An aspartate on a helix of the target lies at the centre of this site, with the starting binder's aromatic rings against it and a hydrogen bond to the binder's backbone. The target is TsaE from Flavobacteriaceae, the ATPase subunit of the tRNA threonylcarbamoyltransferase complex, and the binder is a nanobody. All structures and outcomes here are computed, and none is measured.

Target sequence: MNIIYNIEDLDDIAKLLVSQAKSNLILFHGDMGVGKTTLIKAILKHLGCNADSKSPTFSIVEEYNCQAGSLVYHMDCYRLENEEEAYEMGLYEYFDEEHLTLIEWPSRISAMLPDSGLNVYLEFVDPDTRKISLK

Starting nanobody: QVQLVESGGGLVQAGGSLRLSCAASGSNSEHNFTGWYRQAPGKQRELVAAIFKRGLTVYADSVKGRFTLSRDNAKNTVYLQMNSLKPEDTAVYYCNVPSDDGYWGQGTQVTVSS

In silico complex, binder last:
């Protein structure tokens, strides 16, 4: 499924992506600055989430308390050196299918990721327009 | 909380047409994102089509060119026009606005005979 959308559609893209995340795992692919974090923030807004960091020993994972008492995780793998580091941190524990987990730079941890995740490929079109491909 | 009621399902021969309706009511009745989903026996619920607040429409590849979304803002109703129906379109059809509470209506049965 391919969608070309305007920045004003961002909130509805967020609703769509949540509806498509059957395994509670969304993997965001795309170049630096393409808008992955902006799209993640739109998802968090849709879910009524407030920031509540509970991982003081490292900053890769942010935990959010959201509407109806649900938990959502945002994981940014950009600065991981290798997959062994991610394994030593226990990052695989966040793939429990019970809590929605949103991952930037998922290629940094590809071997530990389950096959069931929603892959979102984000591409620049113009300043106000993006293309997403869902796999 | 928005309440959604699906209607318009039925039995139709292959190649036939049906129009499904999704009527919205409740405390937030402004026109918003509305998705149509379907679930066949023994399968997961899947997205069929969605209409965005600004009117952008999205279709699953399996229904593209056969199904058309439209919206009547005065009635807070979204219509799914289903043409050239196939036996594999047989399912319970649901309309939904995605939310954290997982709210789903009763759905409407569509049965396409060969």
């Amino acid at each position: 499924m391919n969608i070309i959308y305007n920045i004003e559609d961002l909130d509805d893209i967020a609703k769509l992506l949540v509806s498509q995340a059957k395994s509670n795992l969304i993997l965001f692919h795309g170049d630096m600055g393409v808008g992955k974090t902006t799209l993640i923030k739109a998802i968090l807004k849709h879910l009524g989430c407030n920031a509540d960091s509970k991982s003081p020993t490292f900053s890769i994972v942010e935990e959010y308390n959201c509407q109806a008492g649900s938990l959502v995780y945002h994981m940014d793998c950009y600065r991981l050196e290798n997959e062994e580091e991610a394994y030593e941190m226990g990052l695989y524990e966040y793939f429990d299918e019970e809590h929605l987990t949103l991952i930037e730079w998922p290629s940094r941890i590809s071997a530990m990721l389950p096959d069931s995740g929603l892959n979102v490929y984000l591409e620049f079109v113009d300043p106000d327009t993006r293309k997403i491909s869902l796999k | 909380q928005v309440q959604l009621v699906e209607s318009g399902g039925g039995l139709v021969q292959a190649g036939g047409s049906l129009r499904l309706s999704c009527a919205a009511s409740g405390s937030n009745s402004e026109h918003n994102f509305t998705g149509w989903y379907r679930q066949a026996p023994g399968k997961q619920r899947e997205l069929v089509a969605a209409i965005f607040k600004r009117g952008l429409t999205v279709y699953a590849d399996s229904v593209k060119g056969r199904f058309t979304l439209s919206r009547d803002n005065a009635k807070n109703t979204v219509y799914l026009q289903m043409n050239s129906l196939k036996p594999e379109d047989t399912a319970v059809y649901y309309c939904n606005v995605p939310s954290d509470d997982g709210y789903w209506g009763q759905g409407t049965q569509v049965t396409v005979s060969s």

Numbering is sequential along each chain and follows no antibody scheme. The aspartate is Asp12, in a helical stretch from Glu8 to Gln20 that lies beside the target's N-terminal strand. Each step edits the nanobody and is compared with the reference, the best design so far, which is initially the starting sequence.

## Step 1: positions 33 and 54

Leucine in place of Phe33 (CDR1) and lysine in place of Arg54 (CDR2) rank far lower. In the reference, Phe33 rests on the target's Asp12, Lys15 and Leu16, while Arg54 forms salt bridges with Glu8 and Asp9. Lysine keeps the charge, yet the variant has no reliable pose, and either edit could be responsible.

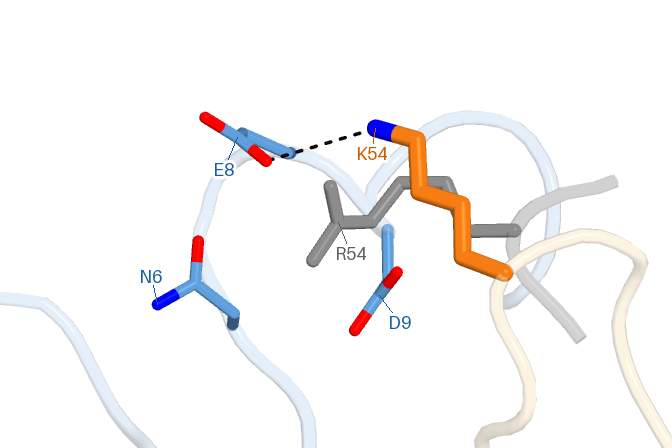
Lysine (orange) in place of Arg54 (gray), with the target's Asn6, Glu8 and Asp9 in blue. These views use one predicted model apiece and draw its polar contacts as dashes; a bond that most other predictions lack is treated as absent in the text.

## Step 2: positions 56 and 100

With phenylalanine in place of Leu56 (CDR2) and serine in place of Asp100 (CDR3), the modelled interface deteriorates sharply. Leu56 lies against the target's Tyr5, and Asp100 only grazes Gln67. The variant's placement is too uncertain to show whether the larger ring or the lost charge matters.

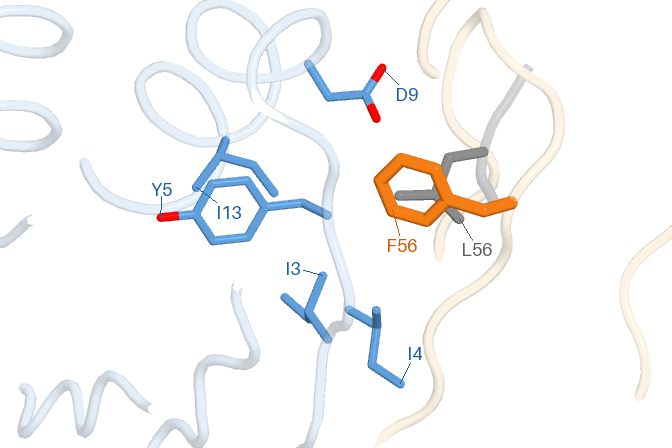
Phenylalanine in place of Leu56, near the target's Ile3, Tyr5 and Asp9.

## Step 3: positions 59 and 99

Threonine in place of Tyr59 (CDR2) and tyrosine in place of Ser99 (CDR3) leave the ranking about level. Position 59 skims the target's Met1 with either side chain. Tyr99 packs against His46, which serine hardly reaches, but Phe33 loses Lys15. Gain and loss may cancel, and the reference stays.

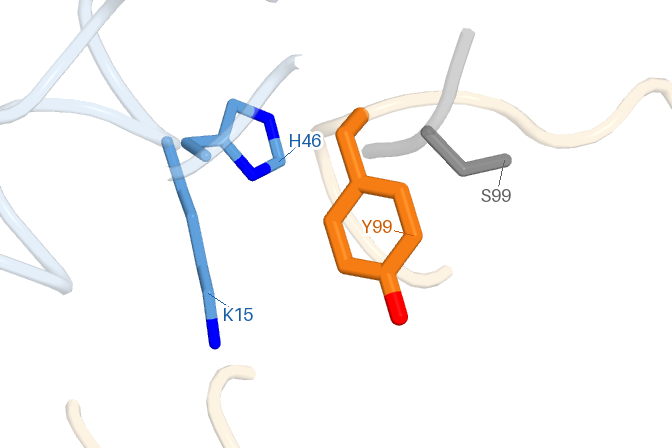
Tyrosine in place of Ser99, with the target's Lys15 and His46.

## Step 4: positions 33 and 53

Alanine in place of Phe33 and histidine in place of Lys53 (CDR2) are predicted to weaken binding greatly. No dependable pose emerges. Alanine removes most of the side chain covering the helix, a plausible cost. Lys53 bonds to the target's Asp12 through its backbone, which histidine could in principle preserve, but the effects are not separated.

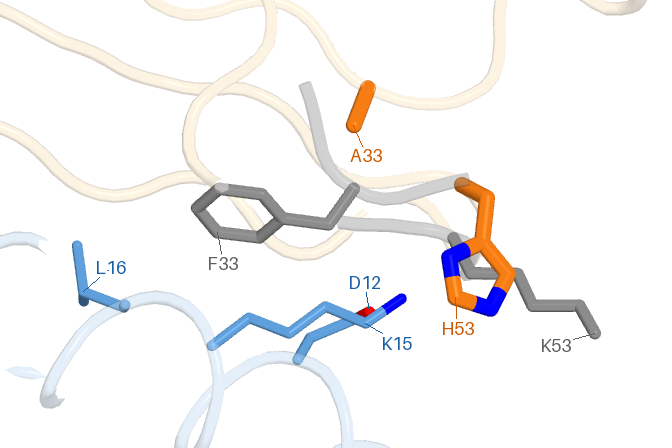
Alanine in place of Phe33 and histidine in place of Lys53, by the target's Asp12, Lys15 and Leu16.

## Step 5: positions 54 and 100

The design ranks far lower with leucine in place of Arg54 and asparagine in place of Asp100. Leucine can offer the target's Glu8 and Asp9 neither a charge nor a side-chain hydrogen bond. The pose is unresolved, though, and the edit near Gln67 may also contribute.

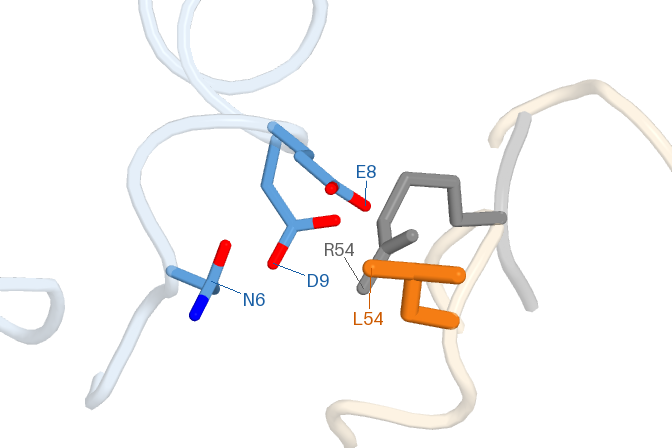
Leucine in place of Arg54, facing the target's Asn6, Glu8 and Asp9.

## Step 6: positions 33 and 54

Arginine in place of Phe33 and phenylalanine in place of Arg54 make the modelled interface deteriorate severely. The exchange would put a positive charge near the target's Lys15 and Leu16, and a nonpolar ring by Glu8 and Asp9. Either could be a mismatch, but there is no trustworthy pose to inspect.

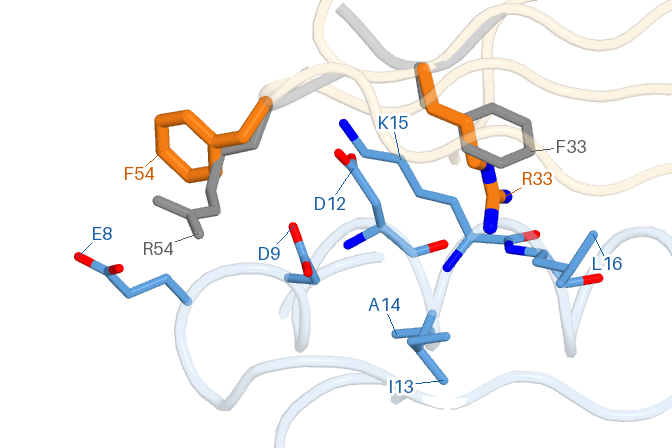
Arginine in place of Phe33 and phenylalanine in place of Arg54, overlaid on the reference pose along the target's Glu8 to Leu16.

## Step 7: position 54

Asparagine in place of Arg54, alone, ranks far lower. The salt bridges to the target's Glu8 and Asp9 become impossible, and the nanobody no longer docks convincingly. Asparagine can donate hydrogen bonds, so polarity alone appears insufficient here.

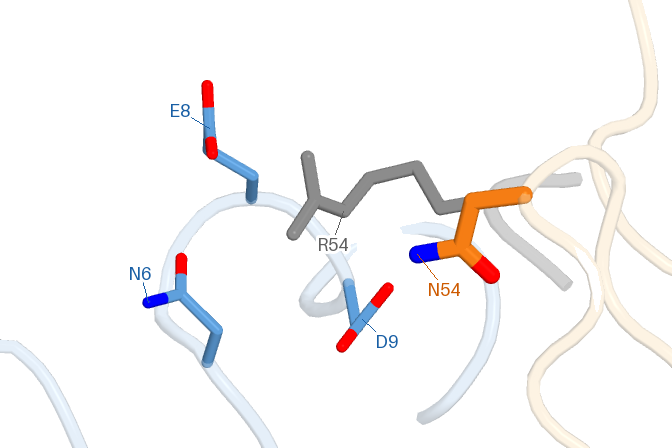
Asparagine in place of Arg54, overlaid on the reference pose by the target's Asn6, Glu8 and Asp9.

## Step 8: position 100

On its own, asparagine in place of Asp100 is predicted to weaken binding greatly. The pose becomes unreliable, which the aspartate's faint contact with the target's Gln67 does not explain. This edit could account for step 5 without any effect of the leucine.

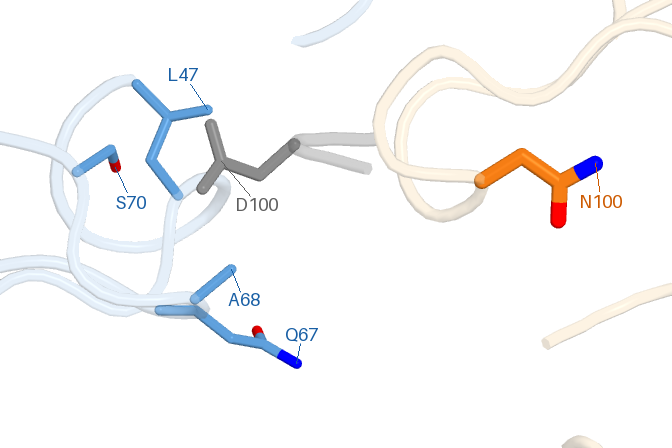
Asparagine in place of Asp100, overlaid on the reference pose near the target's Gln67, Ala68 and Ser70.

## Step 9: positions 54 and 98

Tyrosine in place of Arg54 and glycine in place of Pro98 (CDR3) rank much lower. Tyrosine gives up the salt bridges, while glycine removes the ring that rests on the target's Ser19 and may loosen the loop. Without a settled pose, both explanations remain open.

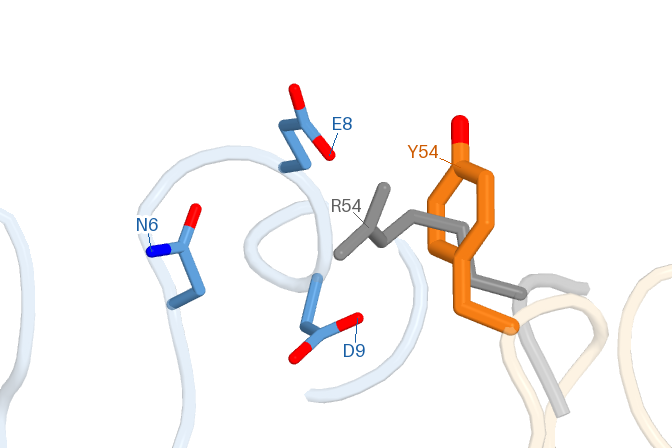
Tyrosine in place of Arg54, beside the target's Asn6, Glu8 and Asp9.

## Step 10: positions 33 and 56

The modelled interface deteriorates sharply with tyrosine in place of Phe33 and tyrosine in place of Leu56. The edits add a hydroxyl over the target's helix and a ring beside its Tyr5, and the docking is uncertain. Both aromatics tried at 56 accompany large drops, though always with another edit.

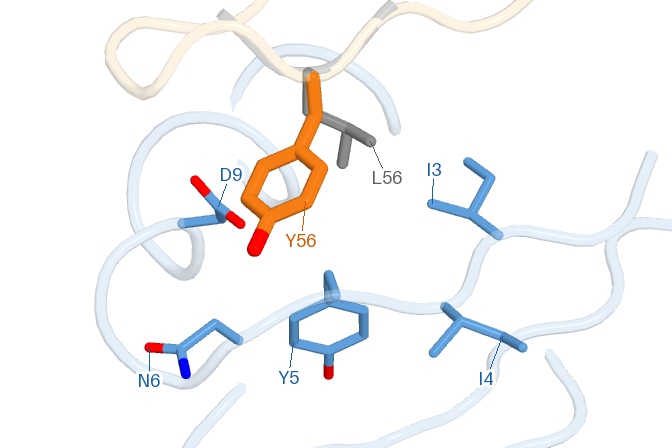
Tyrosine in place of Leu56, overlaid on the reference pose near the target's Ile3, Tyr5 and Asp9.

## Step 11: positions 30 and 54

Serine in place of Glu30 (CDR1) and threonine in place of Arg54 rank higher. Position 30 has no consistent target contact before or after. Thr54 still packs against Glu8 and trades the salt bridges for a hydrogen bond to Asp9, which Leu56 now also touches.

A positive charge at 54 is therefore dispensable in this design. Threonine's short, branched shape may position its hydroxyl in a way asparagine cannot match, though Ser30 may share the credit. Both edits enter the reference.

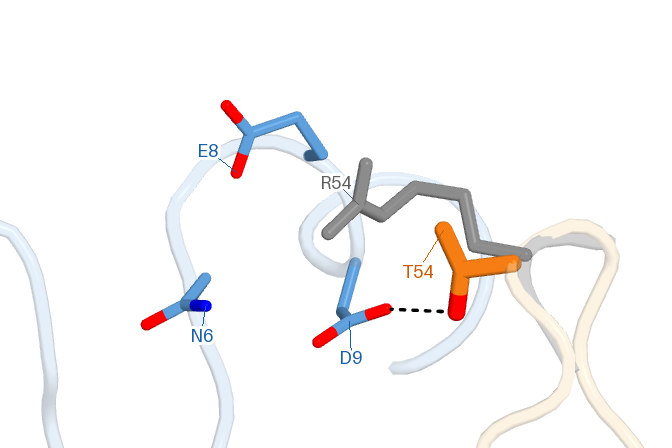
Threonine in place of Arg54, with the target's Asn6, Glu8 and Asp9.

## Step 12: position 58

Isoleucine in place of Val58 (CDR2) is predicted to weaken binding. It keeps valine's contact with the target's Ile3 and reaches Leu16, but Leu56 loses Asp9. The extra carbon may nudge the loop out of position, so valine stays.

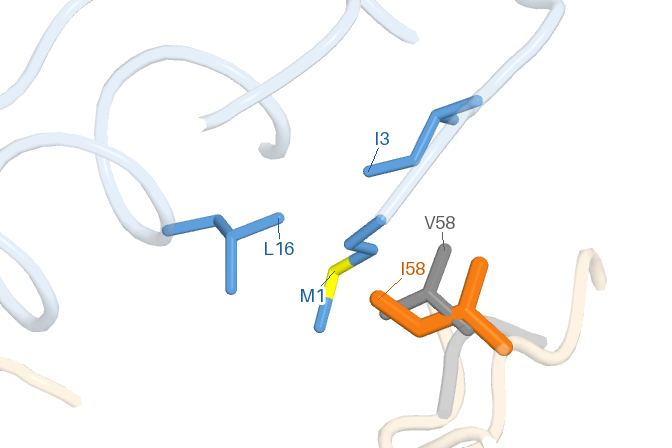
Isoleucine in place of Val58, among the target's Met1, Ile3 and Leu16.

## Step 13: positions 33 and 101

With leucine in place of Phe33 and glutamate in place of Asp101 (CDR3), the modelled interface improves. Leu33 keeps the target's Asp12 and Lys15 but lets go of Leu16, which the nanobody's Phe52 picks up. Ser99 gains Lys15, and Glu101 brushes Ser19 and Lys22, where aspartate had no stable contact.

The smaller leucine may let its neighbours settle closer, although neither edit is isolated. Its poor showing in step 1 could reflect Lys54 or the different background. Both edits are carried forward.

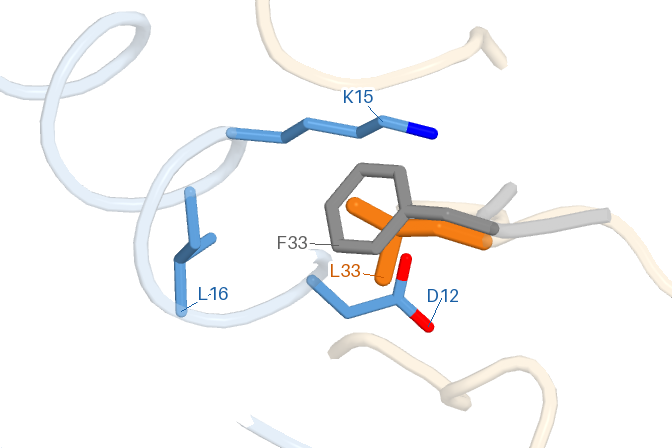
Leucine in place of Phe33, against the target's Asp12, Lys15 and Leu16.

## Step 14: positions 56 and 98

Glutamate in place of Leu56 and arginine in place of Pro98 rank far lower. In the reference, Leu56 touches the target's Tyr5 and Asp9, and Pro98 now lies on Leu16. Glutamate might repel Asp9, and arginine might suit that nonpolar contact poorly, but no credible pose supports either idea.

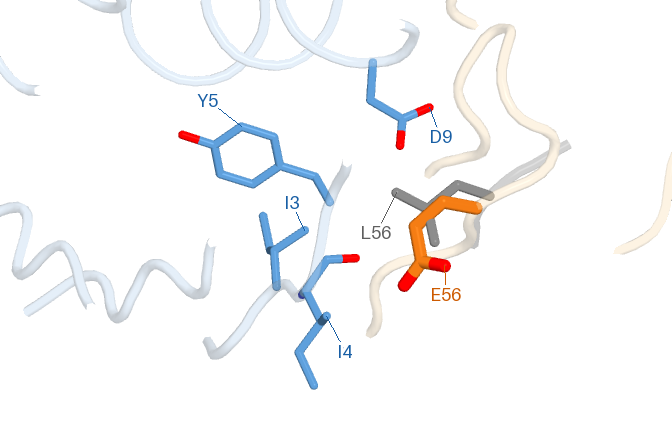
Glutamate in place of Leu56, overlaid on the reference pose near the target's Tyr5 and Asp9.

## Step 15: positions 33 and 53

Glutamine in place of Leu33 and tyrosine in place of Lys53 are predicted to weaken binding substantially. The position on the helix turns polar, and the residue bonded to the target's Asp12 turns aromatic. As in step 4, changing this pair leaves the pose undetermined and the cause unassigned.

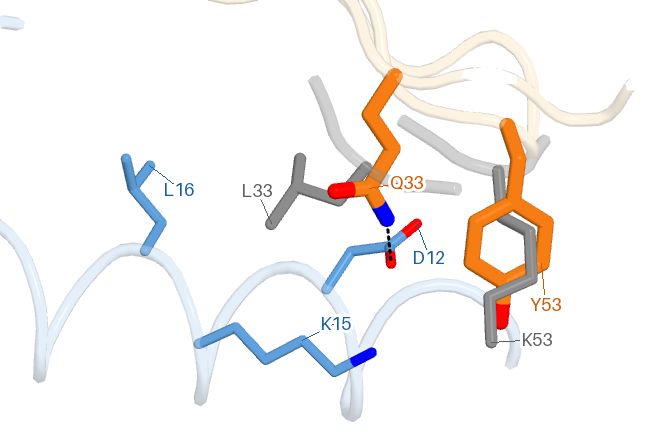
Glutamine in place of Leu33 and tyrosine in place of Lys53, by the target's Asp12, Lys15 and Leu16.

## Step 16: positions 56 and 59

Lysine in place of Leu56 and proline in place of Tyr59 rank lower. Lys56 forms a salt bridge with the target's Asp9 and a hydrogen bond to the backbone of Ile4, but gives up leucine's packing on Tyr5. Pro59 still skims Met1, while Phe52 gains Ile3 and Val58 gains Met1. The lost packing or proline's backbone constraint may outweigh these additions, and the reference is unchanged.

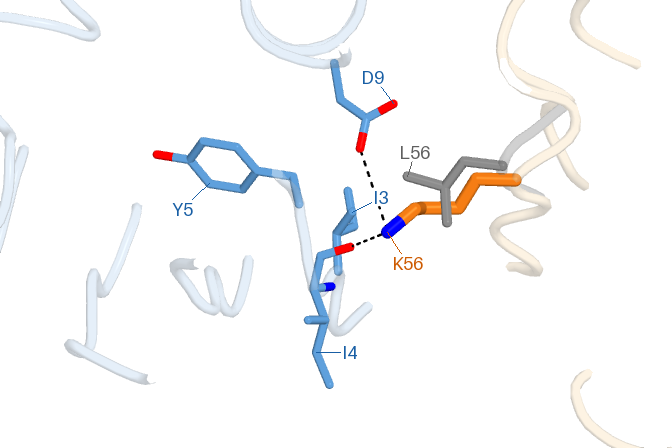
Lysine in place of Leu56, with the target's Ile4, Tyr5 and Asp9.

## Step 17: position 98

Isoleucine in place of Pro98 is predicted to strengthen binding. Like proline, it packs against the target's Leu16, and Leu33 now reaches that residue too. The branched hydrocarbon probably completes the nonpolar packing there. This edit stands alone, so the gain is its own, and it joins the reference.

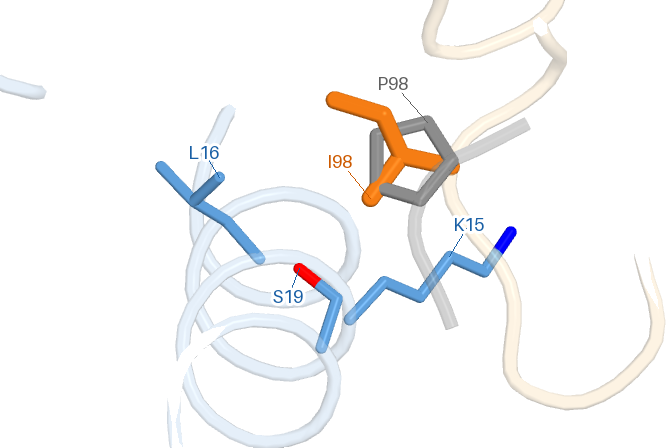
Isoleucine in place of Pro98, near the target's Lys15, Leu16 and Ser19.

## The resulting design

The best design overall carries Ser30, Leu33, Thr54, Ile98 and Glu101. It ranks far higher than the start, and its interface is predicted with confidence.

Final nanobody: QVQLVESGGGLVQAGGSLRLSCAASGSNSSHNLTGWYRQAPGKQRELVAAIFKTGLTVYADSVKGRFTLSRDNAKNTVYLQMNSLKPEDTAVYYCNVISDEGYWGQGTQVTVSS

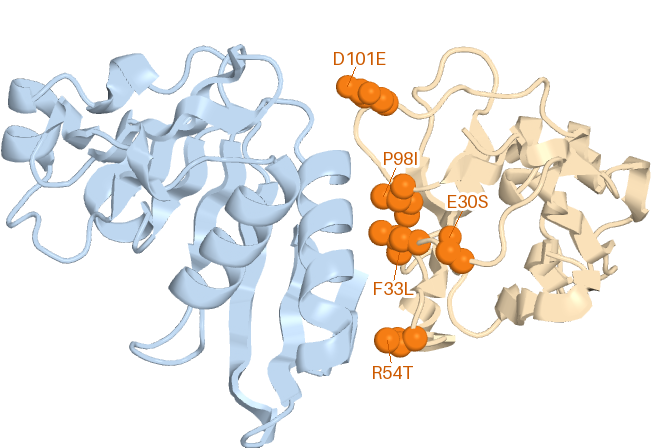
The final complex, with the target pale blue, the nanobody pale orange and the changed side chains as orange spheres.

## What the predictions favor

On the helix, the predictions favor nonpolar side chains around the target's Leu16, supplied by the binder's Leu33, Phe52 and Ile98. Phe52 also spans Asp9, Asp12 and Ile13, while Lys53 packs against Asp12 and bonds to it through the backbone. At the acidic Glu8 and Asp9, the preferred design offers a small hydrogen-bond donor, Thr54.

Along the target's strand, modest aliphatic residues are favored, with Leu56 on Tyr5 and Val58 on Ile3. The framework adds Leu47 against Met1 and Gln20, and a hydrogen bond from Asp61 to the backbone of Met1.

The clearest edits to avoid, each tested alone, are asparagine at 54 or 100 and isoleucine at 58. Paired edits also argue, less firmly, against tiny or polar residues at 33, rings at 53 or 54, aromatic or charged residues at 56, and glycine or arginine at 98. Added contacts do not guarantee a higher rank, particularly when existing packing is lost.